# An antibody Fv against a YdhG-like domain

The target was a YdhG-like domain-containing protein from Bacillota. Its binding site combined exposed helices, the face of several strands, and neighbouring loops, one of them rich in lysine. The binder was an antibody Fv of 230 residues. All structures and effects on binding described here came from computational prediction, not from laboratory measurement.

Target sequence: MKEKITYSSIDEYIAACTPEVQDVLQTLRKVIQESAPDAKEKISYQMPTFELHGNLVHFAAFKKHIGFYPAPSGIEAFQEEVKEYHKSKGTLQFPLDKPLPYDLISRIVKYRVASNIEKAEAKSKKKS

Starting Fv: VH: QITLKESGPTLVKPTQTLTLTCTFSGFSLSTFGMELSWIRQPPGKALEWLASIWYNDRKYNNPSLKSRLTVTKDTSKNQVVLTMTNMDPVDTATYYCARNAKSDDSYLGLDIWGQGTLVTVSS VL: DIQMTQSPSSLSTSVGDRVTITCRASQDIVFFLAWYQQKPGKAPKLLIYAADHLQSGVASRFSGSGSGTDFTFTISSLQPEDVATYFCQQDYYFSMTFGQGTKLEIK

A model of the two together, with the target as the first chain:
């Protein structure tokens, strides 16, 4: 079995990982939940996803790293701090052989929350 | 309307340096998320990515050709320049420039391409 | 680096038939895959991006699917103007990689 599993929840996704990776993903999930308390969990693009007025962030486990997808603007806003993790276009790669930078992740998620709220409020004012 | 056009020599001798210019209009390479790339295609063969330059001046080269490639931009002239050293007959190909414009709403592929220019490397 | 393997390398079929082309990445690229059409003497044309999103102005008979390492491109009902070579391309890494192409002909 080399390929894709269809998941219906972040719980199912995490349960399919090795125990060590499960612990990392649950910690990451908790950090995101605390940084975006009004966000809802879902699966999108076959990845754990948080949504708040649209997609907020995604994450996924790989063999040797965690992929974190905070949208291009989330990466741009933190360019200098994420430089060592920015190994692919729309994503940050956090090595599994090191602690994840949870403080940085929290700040990026909070930035994305503010950005999504701002966009949603701008749309509402256009209509009123 | 968005356009890209490749220009430069069509015949180069082995060991010479190739310089190609991509001149574009209808967009700014300084705009967030813009990427301009050089891609080549030997006759009848697959596309091969060479190098990219981004809106924030970050540059990426194909690892197999890394030391041979230089990419630069001049946003005041709407130009991107590719330099490729030590040309060899195996480098005979059509050379394209193409752009990608990423955004938070979606990732686009290479949505606009130049017409391409055939470069022949021959003594 | 990452390899993109397309299958088949060539395909000959009839107008109205369903066409399926596959693309396999040597590493997980999530959904960052594009499909291009190239007619002789022309530059490639973007058809599908992000694995399954249709580019503006592209006919609805074209579609894409997949994620991770296995991707599929489909023409639901082949038209004469669809004769071309089709390429997949990973858009996940800063270094782009293209499949070797699938030449589609009408018999």
């Amino acid at each position: 079995m080399k390929e894709k599993i269809t998941y219906s929840s972040i719980d199912e996704y995490i349960a399919a990982c090795t125990p060590e990776v499960q612990d990392v993903l649950q910690t990451l999930r908790k950090v995101i939940q605390e940084s975006a308390p009004d966000a809802k969990e879902k699966i999108s693009y076959q990845m754990p996803t948080f949504e708040l007025h649209g997609n907020l962030v995604h994450f996924a486990a790989f063999k040797k790293h965690i992929g974190f997808y905070p949208a291009p603007s989330g990466i741009e806003a933190f360019q200098e701090e994420v430089k060592e993790y920015h190994k692919s276009k729309g994503t940050l790669q956090f090595p599994l052989d090191k602690p994840l930078p949870y403080d940085l992740i929290s700040r990026i998620v909070k930035y994305r929350v503010a950005s999504n709220i701002e966009k949603a409020e701008a749309k509402s004012k256009k209509k009123s | 309307q968005i356009t890209l056009k490749e220009s430069g020599p069509t015949l180069v001798k082995p060991t010479q340096t190739l310089t190609l210019t991509c001149t574009f209009s209808g967009f700014s390479l300084s705009t967030f998320g813009m990427e301009l790339s050089w891609i080549r295609q030997p006759p009848g063969k697959a596309l091969e990515w060479l190098a990219s330059i981004w809106y924030n001046d970050r540059k990426y080269n194909n690892p197999s050709l890394k030391s041979r490639l230089t990419v630069t931009k001049d946003t005041s002239k709407n130009q991107v320049v590719l330099t490729m050293t030590n040309m060899d007959p195996v480098d005979t190909a059509t050379y394209y420039c193409a752009r990608n414009a990423k955004s938070d709403d979606s990732y686009l592929g290479l949505d606009i391409w130049g017409q391409g220019t055939l470069v022949t490397v021959s003594s | 680096d990452i390899q993109m393997t397309q299958s088949p390398s060539s395909l000959s079929t009839s107008v109205g038939d369903r066409v399926t082309i596959t693309c396999r990445a040597s590493q997980d690229i999530v959904f960052f895959l594009a499909w291009y059409q190239q007619k002789p003497g022309k530059a490639p044309k973007l058809l599908i991006y992000a694995a399954d999103h249709l580019q503006s102005g592209v006919a609805s008979r074209f579609s894409g699917s997949g994620s991770g390492t296995d991707f599929t491109f489909t023409i639901s009902s082949l038209q004469p103007e669809d004769v071309a070579t089709y390429f997949c391309q990973q858009d996940y890494y800063f270094s782009m990689t293209f499949g070797q192409g699938t030449k589609l002909e009408i018999k």

Binder residues carry the prefix H: for the heavy chain or L: for the light chain, and unprefixed residues belong to the target. Numbering is sequential along each chain and follows no antibody scheme.

In the starting model, the target's K89 formed salt bridges with H:E35 and L:D91 and lay against H:W54 and L:F94. Heavy-chain loops covered the helix bearing P72, S73 and E76, while the light chain reached Y45, M47, F62 and Y69. Each variant was made from, and compared with, the best design so far, called the parent sequence.

## The K89 loop and the P72 helix

The H:S103M/L:F94T variant's engagement with the target was predicted to fade. In CDR-L3, the ring of L:F94 had rested on H86, S88 and K89, whereas threonine only grazed K87 and K89. Nearby L:Y92 lost its backbone hydrogen bond with K89, although it gained one to S88. Position H:103 in CDR-H3 scarcely reached P72 with either side chain, so the missing ring seemed the likelier cause, though the pairing left this unproven.

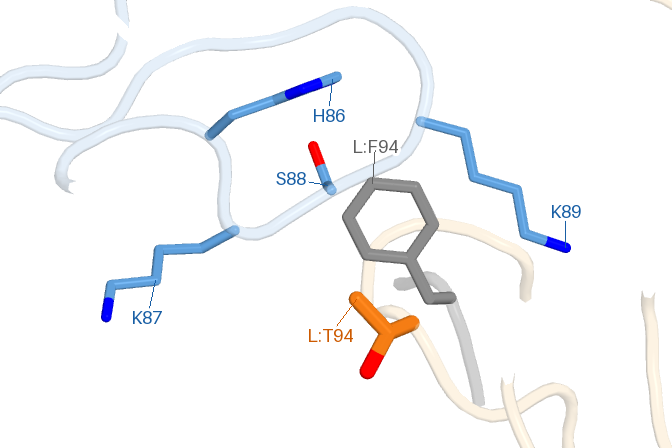
L:F94T beside H86, K87, S88 and K89, with the old side chain in gray, the new one in orange and target residues in blue. Here and below, any dashes link polar atoms that lie close in one sampled model; the description keeps to bonds found in a majority of the models.

Following H:F32A/H:G33L, the complex showed improved predicted binding, and this variant became the parent sequence. In CDR-H1, phenylalanine had covered P72, S73 and E76, while the adjacent glycine made no lasting contact. Afterwards alanine retained only E76, and the new leucine settled against P72 and E76. Across the interface, L:A50 and L:D52 gained hydrogen bonds to Y45. Moving the hydrophobic bulk along by one residue may have suited the helix better, but neither mutation was tested alone.

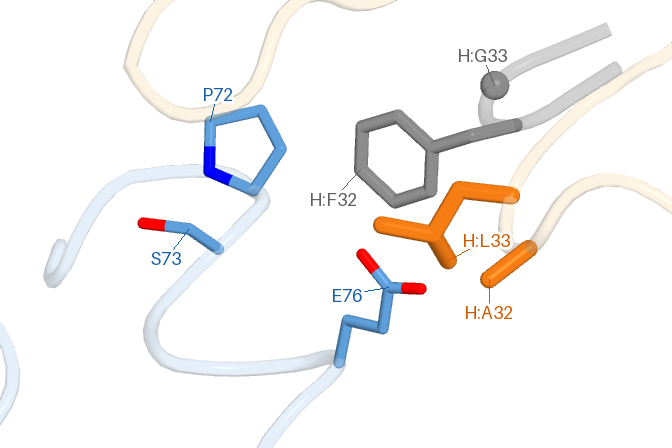
H:F32A/H:G33L beside the target's P72, S73 and E76.

The computed effect of H:D104Q/L:F94T on binding, judged against the parent sequence, was a reduction. Glutamine in CDR-H3 gave up the aspartate's salt bridge with K119 and instead lay against S73, hydrogen bonding to it through the main chain. Threonine at L:94 again surrendered the ring's hold on the K89 loop, and L:Y92 again lost its backbone bond there. The recurrence pointed toward L:F94T, without excluding a cost from the lost salt bridge.

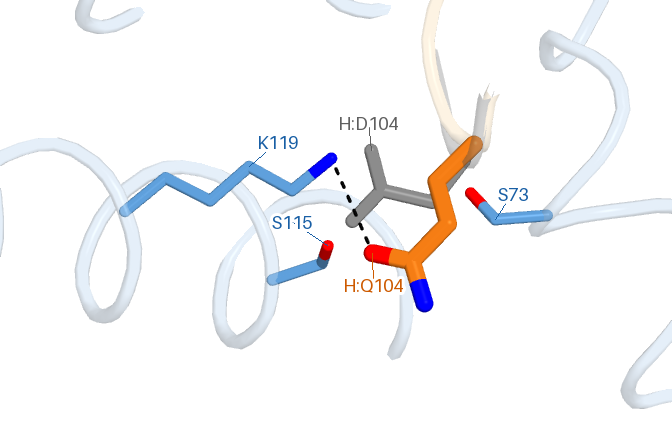
H:D104Q with the target's S73, S115 and K119.

## Aromatic residues around the K89 loop

H:W54Q gave a binder predicted to be on par with the parent sequence, which was retained. The CDR-H2 tryptophan had leaned on K89, and glutamine hardly reached it. Meanwhile H:Y55 gained contact with E76, and L:Y92 with T91. Either the indole contributed little or these adjustments offset its loss.

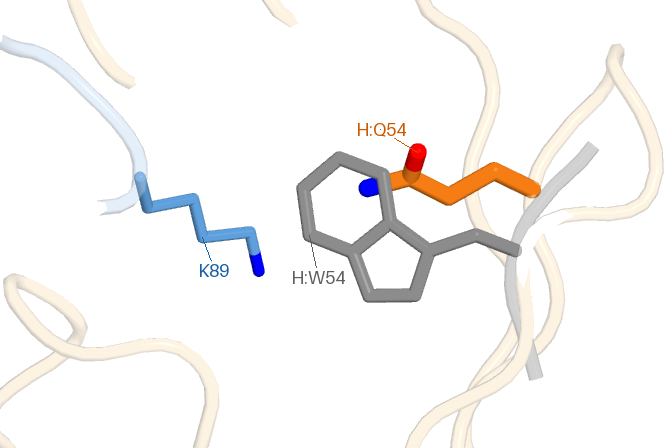
H:W54Q next to the target's K89.

For L:A50L/L:F94L, the direction of predicted binding was steeply downward. In CDR-L2, alanine's backbone hydrogen bond to Y45 disappeared when leucine replaced it. At L:94, leucine met K87 in place of H86, S88 and K89, and elsewhere H:A32 left E76. Hydrophobicity alone may have been a poor substitute for a flat ring, although the disturbance at Y45 could equally have contributed.

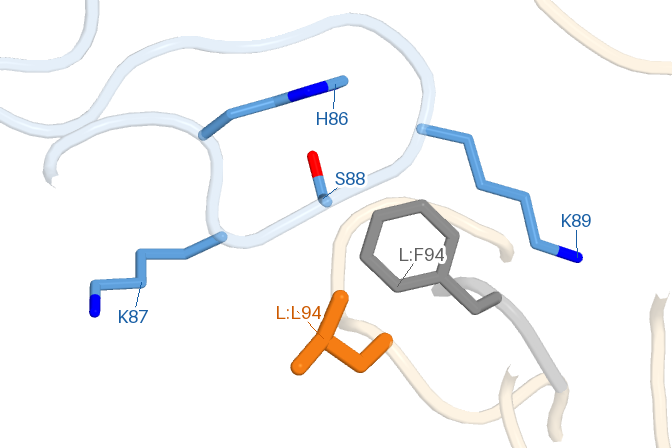
L:F94L beside the target's H86, K87, S88 and K89.

With L:Y92F in place, the binder matched the parent sequence in predicted binding, and the mutation was not carried forward. Phenylalanine preserved this CDR-L3 position's contact with S88 and its backbone hydrogen bond with K89, and it also reached T91. The tyrosine hydroxyl therefore appeared dispensable.

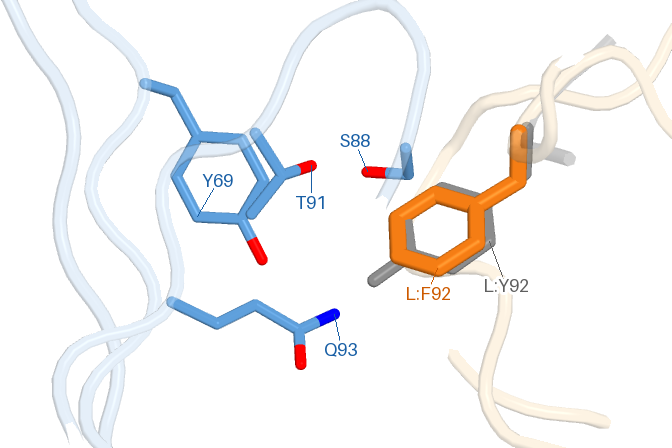
L:Y92F among the target's Y69, S88, T91 and Q93.

The L:Y92V variant's hold on the target was expected to weaken. Valine kept the backbone bond with K89 but no longer lay against S88, and L:D52 lost its packing against Y45. A new salt bridge between H:D104 and R112 evidently did not compensate. Read alongside the phenylalanine variant, this suggested that the ring supplied useful surface that a short, branched side chain could not.

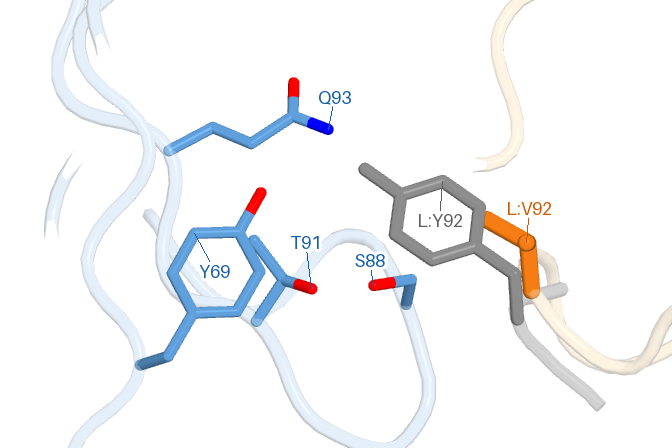
L:Y92V among the target's Y69, S88, T91 and Q93.

Following H:Y55R/L:Y92I, the modelled complex showed greatly impaired binding. Arginine in CDR-H2 exchanged tyrosine's hydrogen bond to Q79 for a salt bridge with E76. Isoleucine, like valine, kept the bond with K89 and lost S88. The Fv also shifted on the target, separating H:A32 from E76, L:V30 from Y69 and L:F32 from G90. An attractive new charge pair thus came with a disturbed fit, for which neither mutation could be blamed alone.

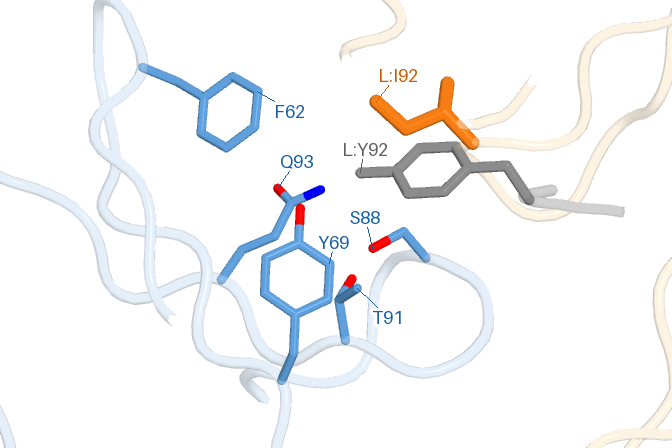
L:Y92I with the target's F62, Y69, S88, T91 and Q93.

## CDR-H3 and its light-chain neighbours

The predicted effect of H:D104Y/L:Y93D on binding was an improvement, and the pair entered the parent sequence. Tyrosine lost the salt bridge with K119 but made main-chain hydrogen bonds to S73, rested against S73 and S115, and hydrogen bonded to Y111. Glutamine had made similar bonds to S73, so what distinguished tyrosine was its reach to Y111 and S115. Position L:93 stayed at the fringe of the K89 loop before and after. The contacts favored tyrosine as the explanation, but an electrostatic contribution from aspartate near the lysines remained possible.

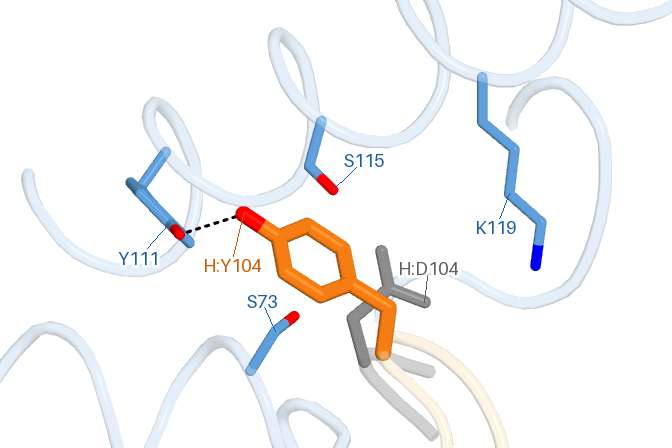
H:D104Y with the target's S73, Y111, S115 and K119.

H:Y107N/L:F32I yielded what was computed to be a poorer binder than the parent sequence. H:Y107 had spanned A71, P72 and G90 and hydrogen bonded to the backbone of A71, whereas asparagine merely brushed P72. In CDR-L1, L:F32 had covered Y69 and G90, while isoleucine made only glancing contact with T91. Both rings probably helped fill the space between the helix and the K89 loop, though their separate shares were unresolved.

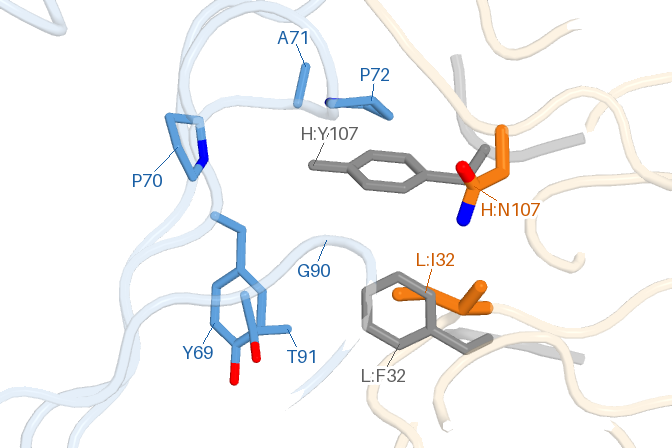
H:Y107N/L:F32I with the target's Y69, P70, A71, P72, G90 and T91.

For L:A51Q/L:F94E, predicted binding moved sharply downward. Glutamine in CDR-L2 made closer contact with Y45 than alanine had, but L:A50 lost its hydrogen bond to that residue, L:D52 its packing there, and L:F31 its contact with H58. Glutamate at L:94 only skimmed K87, S88 and K89, where phenylalanine had pressed on S88 and K89. Despite the nearby lysines, it formed no salt bridge. Either region could have accounted for the decline.

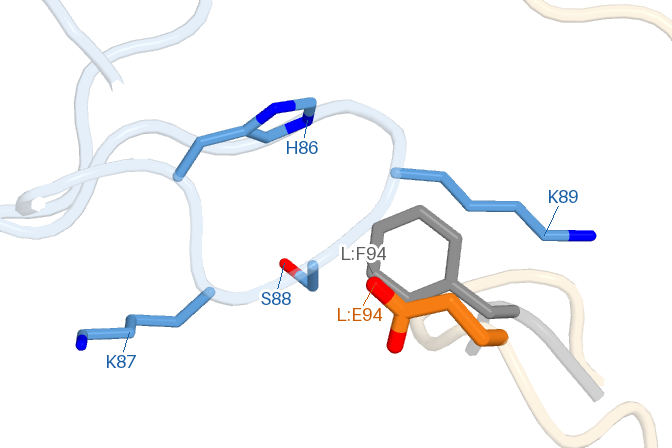
L:F94E beside the target's H86, K87, S88 and K89.

## The surroundings of K89 and the R112 helix

With H:N100F in place, the binder was predicted to outperform the parent sequence, and the mutation was kept. Asparagine in CDR-H3 had scarcely met K89, whereas phenylalanine lay against it, and H:Y107 now did too. H:Y104 moved onto N116 and K119, giving up its packing on S73 and its bond to Y111, while H:D105 lost a salt bridge with K119. Lysine carries a long hydrocarbon stem beneath its charge, and enclosing it with aromatic rings plausibly explained the gain.

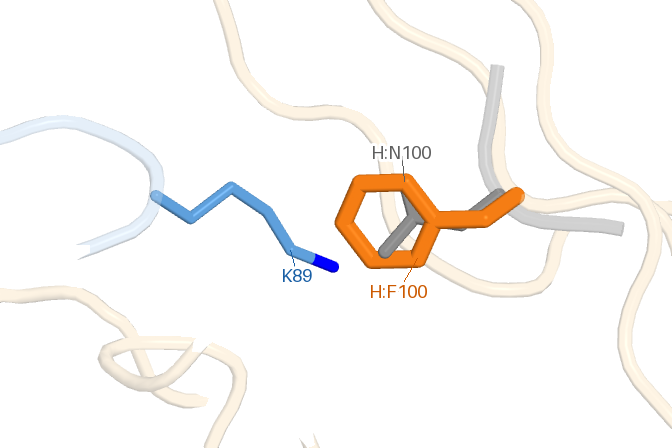
H:N100F next to the target's K89.

The L:F94W variant's engagement with the target was expected to remain steady, and the parent sequence kept phenylalanine. Tryptophan covered the same stretch, H86 through K89, with no changes elsewhere. This supported the inference that the position called for a broad aromatic face and had room for a larger one.

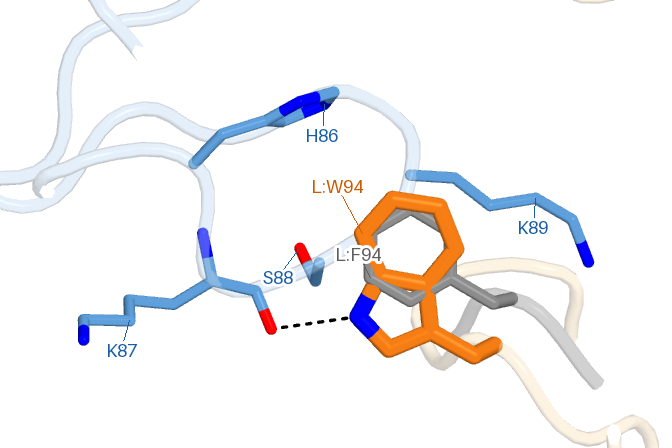
L:F94W beside the target's H86, K87, S88 and K89.

Following H:D105N, the complex showed essentially unchanged predicted binding, so aspartate stayed. This CDR-H3 residue had only marginal contact with A71, P72 and R112. Asparagine added an equally faint approach to N116, and H:A32 regained E76. With the salt bridge to K119 already absent from the parent sequence, the charge apparently had little to do.

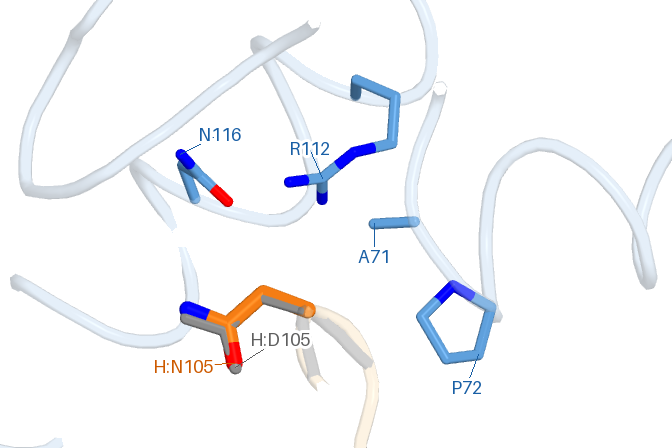
H:D105N with the target's A71, P72, R112 and N116.

The modelled effect of H:L33I/H:F100Y on binding, judged against the parent sequence, was a large reduction. Isoleucine touched E76 as leucine had, but tyrosine at H:100 largely withdrew from K89. H:Y107 also left K89, and H:Y104 returned from N116 and K119 to S73, reversing contacts that had arrived with phenylalanine. The added hydroxyl may have fitted poorly beside the lysine, although a penalty from isoleucine's different branching could not be excluded.

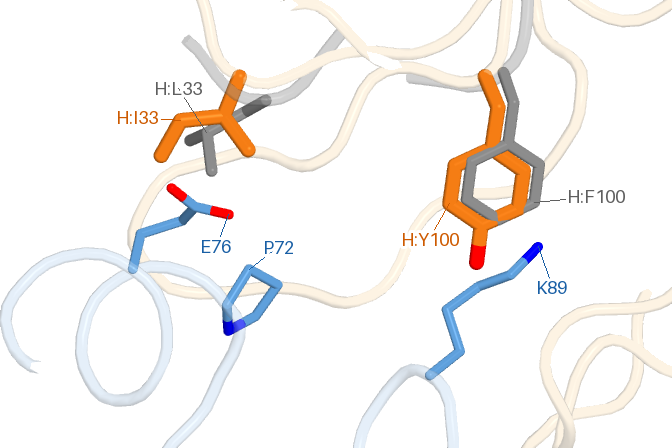
H:L33I/H:F100Y with the target's P72, E76 and K89.

## The interface as a whole

The best design carried H:F32A/H:G33L/H:N100F/H:D104Y/L:Y93D. It was predicted to bind far better than the starting Fv, and its interface was modelled with confidence.

Final Fv: VH: QITLKESGPTLVKPTQTLTLTCTFSGFSLSTALMELSWIRQPPGKALEWLASIWYNDRKYNNPSLKSRLTVTKDTSKNQVVLTMTNMDPVDTATYYCARFAKSYDSYLGLDIWGQGTLVTVSS VL: DIQMTQSPSSLSTSVGDRVTITCRASQDIVFFLAWYQQKPGKAPKLLIYAADHLQSGVASRFSGSGSGTDFTFTISSLQPEDVATYFCQQDYDFSMTFGQGTKLEIK

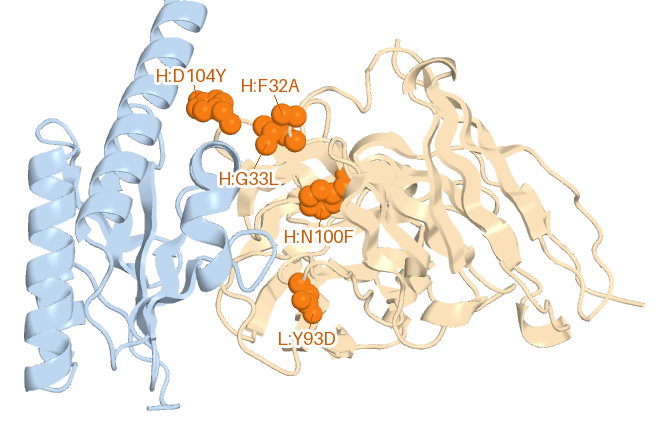
The whole final complex, with the target in pale blue, the binder in pale orange and side chains that differ from the start as orange spheres.

The predictions favored a binder that surrounded K89, with an acidic partner at H:35 and aromatic rings at H:100, H:107 and L:94. Phenylalanine at H:100 was the only gain traced to a single mutation. Phenylalanine or tryptophan served at L:94, and tyrosine or phenylalanine at L:92. On the helices, the favored designs paired a small H:32 with leucine at H:33 and placed tyrosine at H:104, while H:Y55 bonded to E76 and Q79. On the light-chain side, they kept L:F32 against Y69 and G90, and small residues at L:50 and L:51 beside Y45.

The ring at H:54 and the charge at H:105 appeared negotiable. The predictions disfavored variants that replaced the rings at L:32, L:92, L:94 or H:107 with aliphatic or polar side chains, enlarged L:50 or L:51, put arginine at H:55, or combined isoleucine at H:33 with tyrosine at H:100, although most of that evidence came from paired mutations. Overall, they favored well-fitted aromatic surface over added charge as the way to grip this polar site.